Substitutions in a minibinder against a LytR/AlgR family response regulator

The surface covered by this binder consisted of several strands and their neighbouring loops, where leucines and a cysteine lay among charged and polar side chains. It belonged to a LytR/AlgR family response regulator transcription factor from Flavihumibacter.

Here is the target sequence, possibly a single domain: MKELVFRTAGKWELVLQEEIQYIESCNKLSKVVTVHREYLLSTPLQVLADHLPPDLFIKVHRSFIVSKLHIRGISKGSVLVADKELPISRLGRSELKQKCRMFV

And here is the starting minibinder, of 93 residues: MSNELTPPPDKAKGKNIVIPASEITDKEMLLSLLEVVKKEPDSTFTIEVGEKAIGNLTYEQVKKIAEYLLERGIYTLNLSYEELKEILKKVNQ

Computed backbone of the complex, before any changes:
Amino acid sequence: MKELVFRTAGKWELVLQEEIQYIESCNKLSKVVTVHREYLLSTPLQVLADHLPPDLFIKVHRSFIVSKLHIRGISKGSVLVADKELPISRLGRSELKQKCRMFV
Amino acid sequence: MSNELTPPPDKAKGKNIVIPASEITDKEMLLSLLEVVKKEPDSTFTIEVGEKAIGNLTYEQVKKIAEYLLERGIYTLNLSYEELKEILKKVNQ
């Protein structure tokens, strides 16, 4: 499946998975950040993640899932996704190393 | 000063953030919306209500709508398009 489909205001929105840059948990809301628009959803972060390919979407922090396709840089405690610097947990760094073939 | 017709870089400051009104249906979600809005002063917002939308909203306008609702104990953005437009008129004045 190449689309993430979610319902907004009585209609269905289609977002291509390759357009998703990252997903952020904002308390009771999840923000899906794409190359075009950002969407606020009441769907929990983990539920969104379960519908995304795990080899392309990496949970780098309890509040962040990033698209491997949109990573611009990785440092010790953060990942640069498009123009946003996002925090990395210890488990998130391990996931990044495995999925991104990091050379340190 | 002079008009600058330089082609813009591919990165734009701020983005349009879509708020489906039907997604914001309790107090904690409305408070969460306030937190998102305060962190995005350079973004524009679109509140979608069914087939209609209230677009080109500033963070201040969305903030004031949410505060208006919270102050009155109305813990939902899932209102009619006409009701939301009326609230917007009130908070703009």

All structures and binding effects here were computed, not measured.

At the outset, the binder's first strand paired with the backbone of target E38 and L40, while its first helix lay against target C26, K28 and L29. Each candidate was built on the current lead, the best design up to that point, and compared with it. Substituted residues always belong to the binder.

We began with E23A+L33R. Loop residue E23 had hydrogen-bonded to target S42 and rested on L41, while helix residue L33 grazed target L29 and L40. The predicted affinity trailed that of the starting design by far. No reliable binding arrangement emerged, so either the lost hydrogen bonds or a charge near the target's leucines could have been responsible.

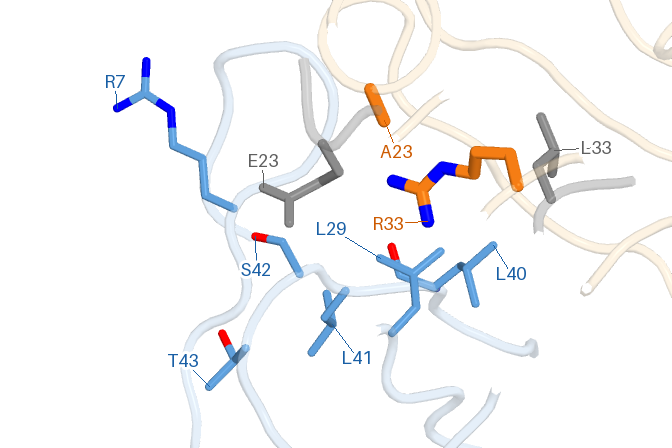
E23A+L33R is shown near target L29, L40 and S42, with old side chains gray, new ones orange and target residues blue. Only one of the repeated predictions is pictured each time, with dashes for its possible hydrogen bonds; a bond that most other predictions lack is treated as absent in the text.

In K15R+M29Q, the original loop lysine had contacted target Q21, T34 and E38, and the helix methionine target L29 and S42. The model suggested that the pair left affinity higher than before, and it became the current lead. R15 formed salt bridges with target E38 and D83, while Q29 stayed against target L29. Charge pairing plausibly helped, though neither substitution was tested alone.

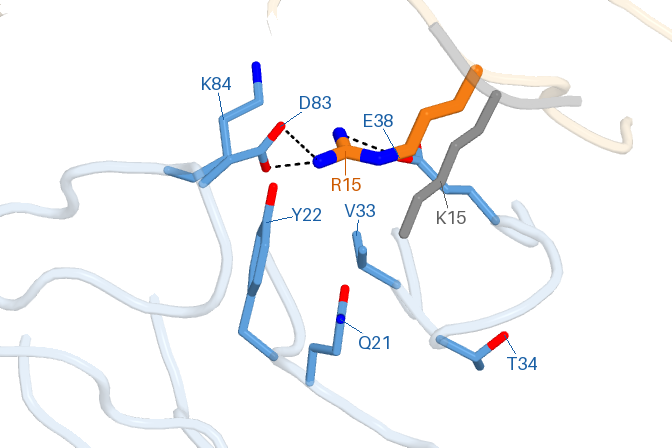
K15R is shown with target Q21, E38 and D83.

S32F replaced a helix serine that had hydrogen-bonded to the backbone of target K28 and nestled against K28 and L29. Modelled binding strength seemed far lower than for the current lead. The binder could not be placed with confidence, perhaps because an aromatic ring was too bulky for so close an approach.

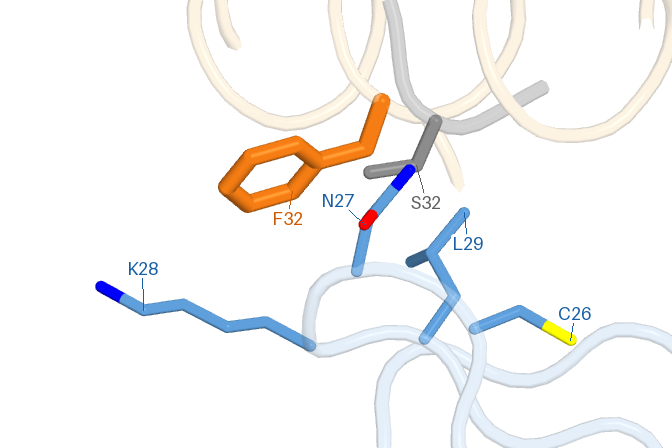
S32F is shown beside target C26 through L29.

G50L altered a loop glycine that had just brushed target A9. Its predicted affinity fell far behind the current lead's. Leucine only grazed target A9 and G10, and the binder shifted, gaining hydrogen bonds through E48 and E51 but losing that from S22 to target A9. The loop may have needed glycine's small size or backbone freedom.

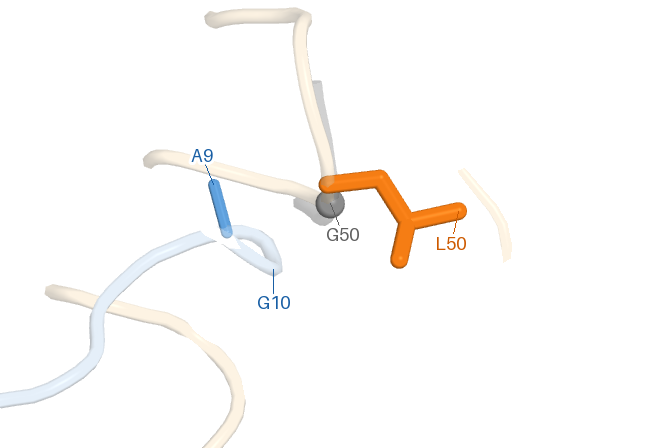
G50L is shown with target A9 and G10.

S32G+E48D changed the serine beside target K28 along with E48, a second-strand residue that had formed salt bridges with target K11 and R37 near the like-charged E13. The model put affinity much lower than before. G32 made only faint contact, D48 hydrogen-bonded to the backbone of target A9 and G10, and the binder moved, breaking V18's pairing with target E38. That disruption probably mattered, whichever substitution caused it.

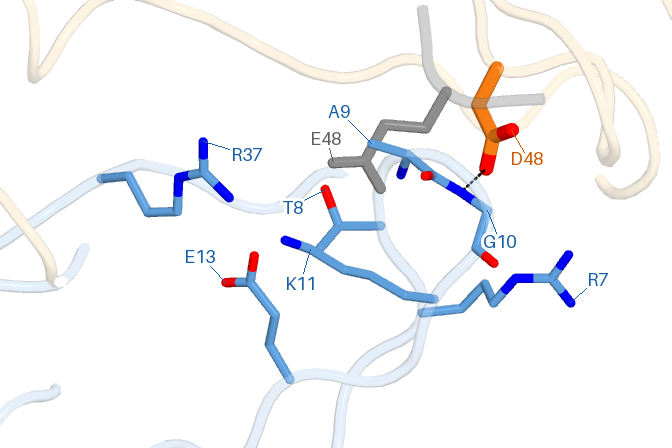
E48D is shown with target A9, G10, K11 and R37.

E48L, on its own, removed the same charge from among target K11, E13 and R37. Computed binding strength seemed higher than for the current lead, and the substitution was kept. Leucine scarcely reached target T8 and A9, so new contacts explained little. Escaping repulsion from target E13, or the cost of stripping water from a carboxylate, may have outweighed the lost salt bridges.

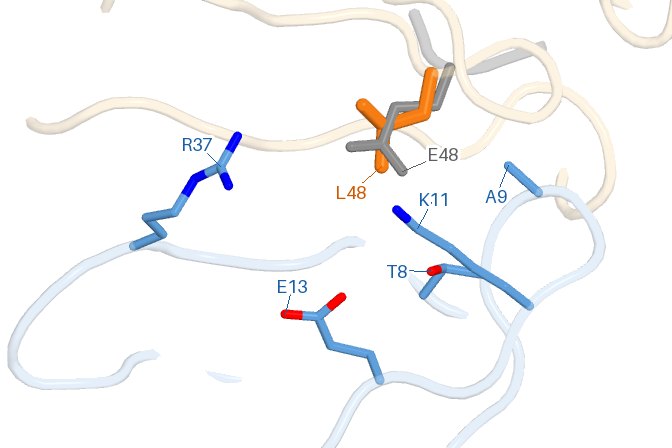
E48L is shown with target T8, A9, K11 and E13.

E23S+L33E revisited the glutamate bonded to target S42 and the leucine bordering target L29 and L40. The expected affinity lagged far behind the current lead's. Without a dependable complex, the cause remained uncertain, but a charge had again replaced L33, which may have supported the helix.

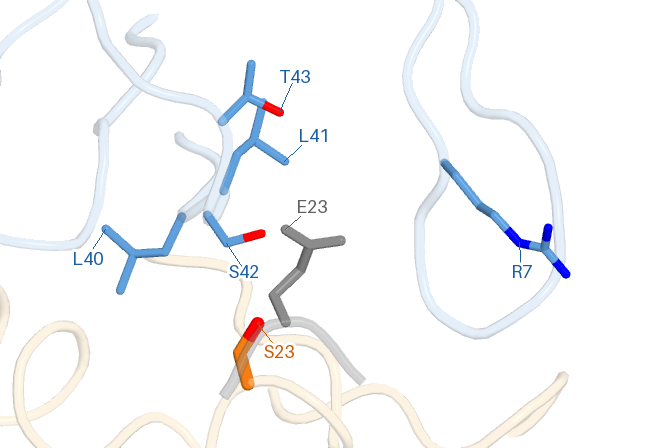
E23S, overlaid on the earlier design's pose, is shown near target L40, L41 and S42.

S32D put an acid in place of the serine lying against target K28 and L29. The model suggested that this lowered affinity. D32 kept the hydrogen bond to the target backbone, and both it and binder E35 gained bonds to target N27. Those apparently did not repay the cost of confining a charge beside a leucine.

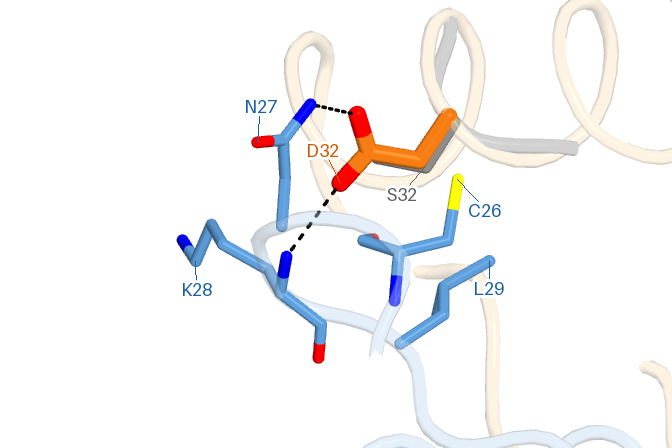
S32D is shown with target N27, K28 and L29.

S32T added a methyl group to that same serine, bonded to target K28. Predicted binding strength seemed about level with the current lead, which stayed in place. Threonine preserved the hydrogen bond and touched target C26 and L29, suggesting that a small, neutral hydroxyl side chain suited this spot.

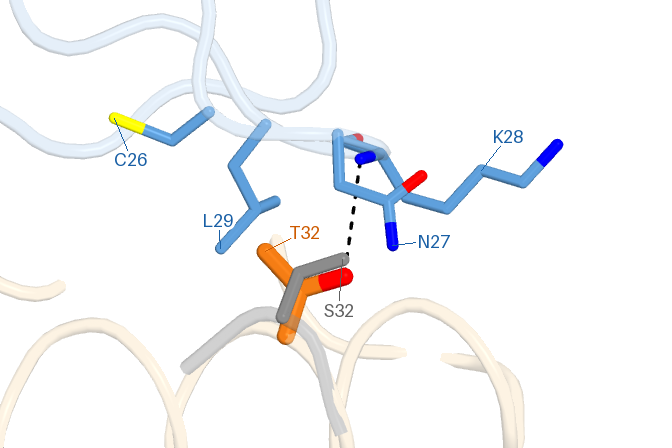
S32T is shown with target C26, K28 and L29.

Next came E23S+S43K, both in loops. E23 had engaged target L41 and S42, whereas S43 had no lasting partner. The predicted affinity exceeded the current lead's, and both substitutions were carried forward. S23 hydrogen-bonded to the backbone of target L40, K43 formed a salt bridge with target E38 despite nearby K31, and binder R15 settled against target H36 and R37. Either change might have secured the paired strands.

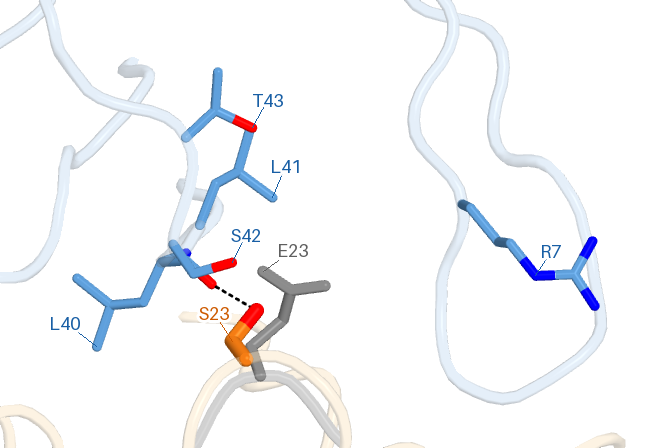
E23S is shown with target L40, L41 and S42.

P20I+E35Q replaced a first-strand proline resting on target T8 and a helix glutamate just reaching target N27. The model left affinity lower than before. I20 gained a backbone hydrogen bond with target L40, and Q35 bonded to target N27. However, binder R15 lost its hold on target Q21, H36 and R37, which may have outweighed the gains.

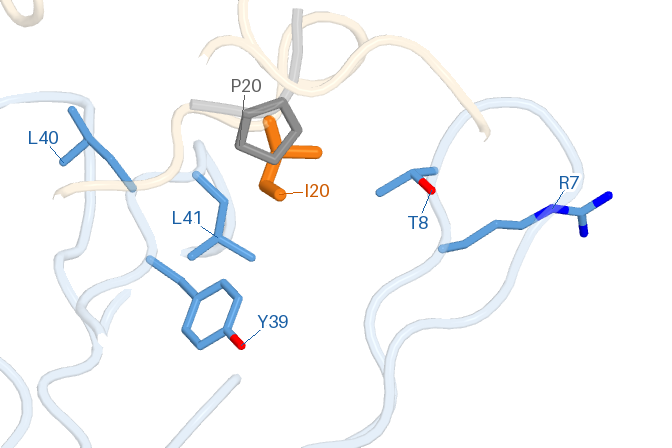
P20I is shown with target T8, L40 and L41.

N16T+P20F changed the first strand where N16 had paired with target E38 and P20 had met target T8. Computed binding strength seemed roughly unchanged, and the candidate was not adopted. T16 kept the backbone pairing, and F20 spread across target F6, T8, Y39 and L41. Binder S23 lost its bond to target L40, possibly offsetting the added packing.

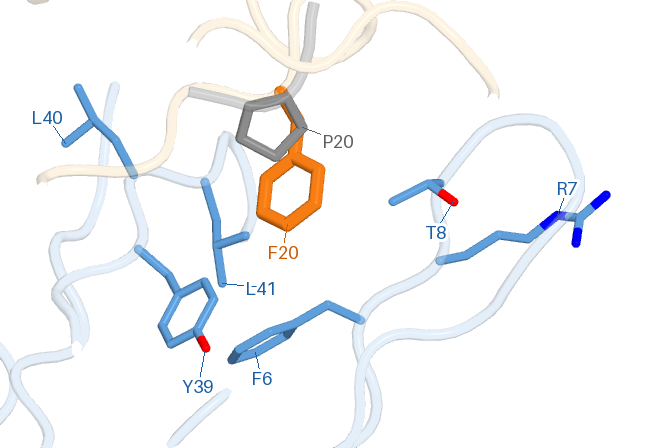
P20F is shown with target F6, T8, Y39 and L41.

S32R+L33Q altered helix neighbours, the serine bonded to target K28 and the leucine skirting target L29 and L40. The predicted affinity trailed the current lead's by a wide margin. No trustworthy placement was found; crowding at 32 and lost hydrophobicity at 33 were both plausible causes.

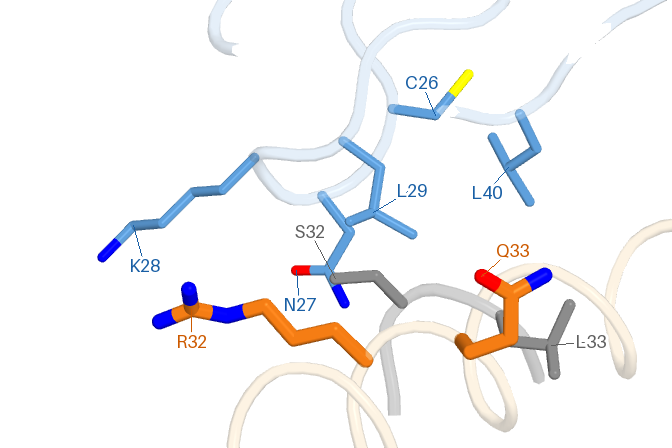
S32R+L33Q is shown with target K28, L29 and L40.

E40I replaced a loop glutamate that had formed a salt bridge with target K31 while lying near target E38. The model suggested that this left affinity far lower. Isoleucine found no stable contact, and binder R15 drew away from target H36. Here the salt bridge seemed worth more than relief from a like charge.

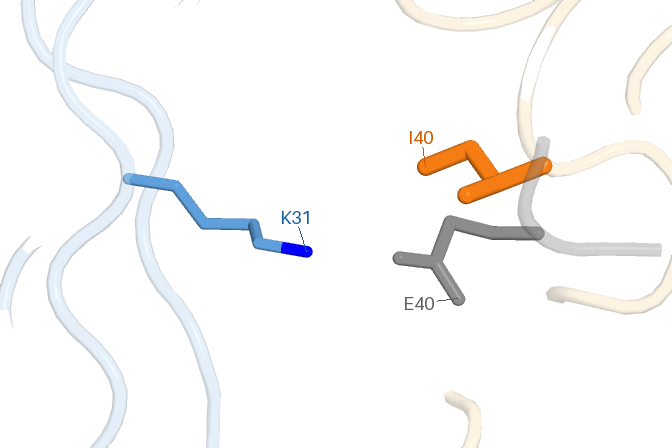
E40I is shown with target K31.

R15D+Q29E introduced acids where R15 had engaged target Q21 and H36 through E38, and Q29 had leaned on target L29. Modelled binding strength seemed lower than for the current lead. E29 retained its contact, but D15 disengaged, as might be expected of a short acid facing target E38.

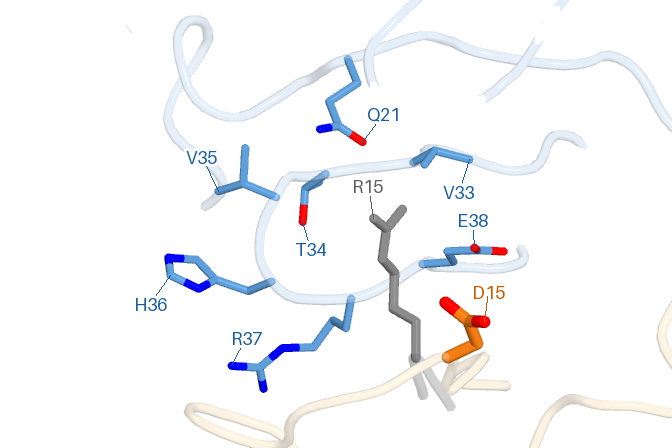
R15D is shown with target Q21, H36, R37 and E38.

R15K+S23E restored starting residues, replacing the arginine paired with target E38 and the serine bonded to target L40. The predicted affinity about equalled that of the current lead, which was retained. K15 hydrogen-bonded to target Q21 and T34, and E23 to target S42. This hinted that K43, still present, had contributed to the earlier gain from E23S+S43K.

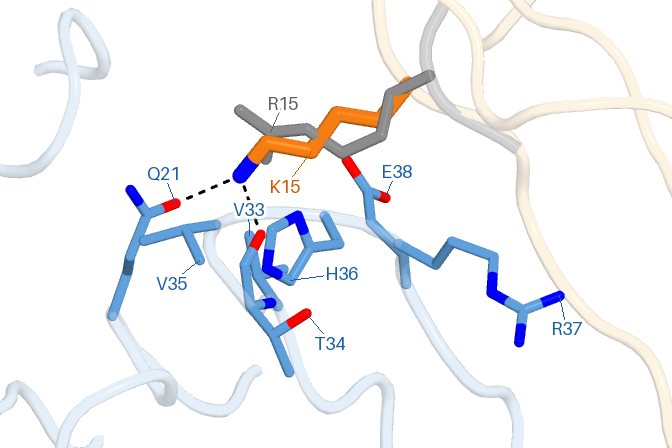
R15K is shown with target Q21, T34 and E38.

E35F+V36T changed the helix where E35 had brushed target N27 and V36 had sat against target C26 and L40. The model suggested a large drop in affinity. It offered no convincing complex to inspect, although a hydroxyl on that hydrophobic patch, or the neighbouring ring, could have interfered.

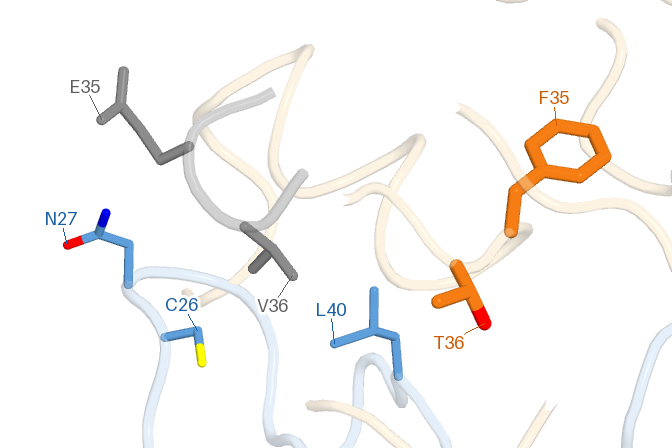
E35F+V36T, overlaid on the earlier design's pose, is shown with target C26, N27 and L40.

S22R+Q29F enlarged a loop serine bonded to the backbone of target A9 and the glutamine against target L29. Predicted binding strength seemed far below the current lead's. The binder's position became uncertain, so crowding at either site was only a guess.

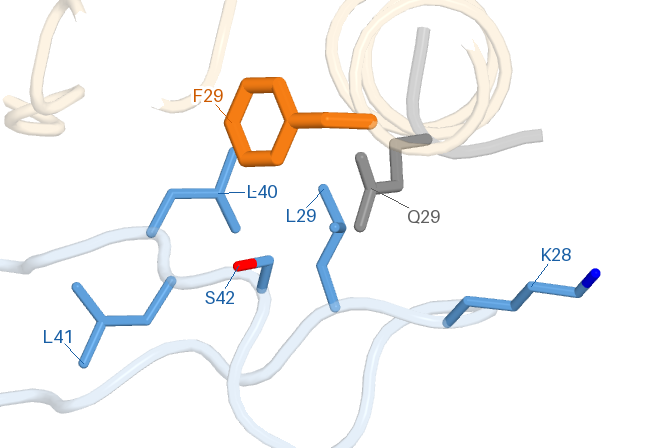
Q29F is shown with target K28, L29 and S42.

R15H+P20M exchanged the arginine spanning target Q21 and E38 and the proline on target T8. The computed affinity fell short of the current lead's. M20 still touched target T8 and added a backbone bond with L40, but H15 made no lasting contact and binder S23 moved from target L40 to S42. Losing the long, positive side chain was a likely cost.

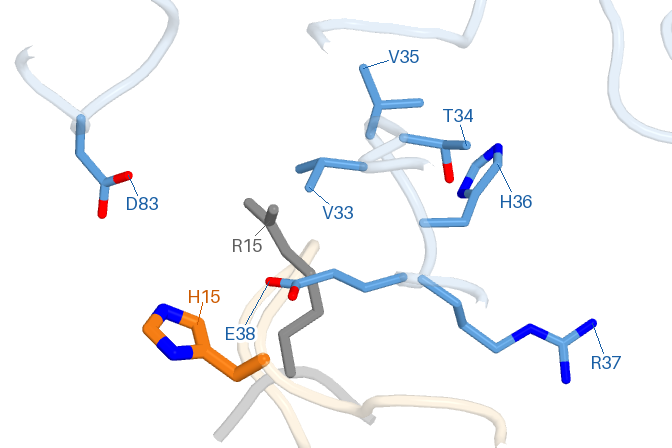
R15H is shown with target H36, R37 and E38.

The best design overall therefore carried K15R+E23S+M29Q+S43K+E48L. It was predicted to bind far better than the starting design, with a confidently modelled interface.

Here is its sequence: MSNELTPPPDKAKGRNIVIPASSITDKEQLLSLLEVVKKEPDKTFTILVGEKAIGNLTYEQVKKIAEYLLERGIYTLNLSYEELKEILKKVNQ

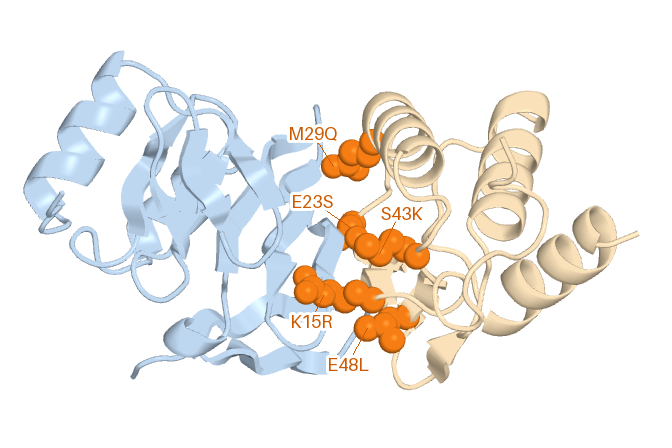
The final complex is shown with the target pale blue, the binder pale orange and the substituted side chains as orange spheres.

So what did this target want? The predictions favored a binder strand, residues 16 to 18, paired with target E38 and L40, with hydrophobic I17, V18, I24 and V36 covering the surface around it. They favored a long, positive side chain at binder position 15, glutamate at 40 opposite target K31, and probably lysine at 43 near target E38. Position 32 suited serine or threonine, 48 did better with leucine than glutamate, and 23 accepted serine or glutamate.

The predictions argued against bulk or charge at 32, leucine in place of G50, and removing the salt bridge at 40. Less certainly, because the substitutions came in pairs, they favored keeping L33 and V36 hydrophobic and S22 small. Candidates with larger residues at 20 gained contacts there but lost others, and none improved predicted binding.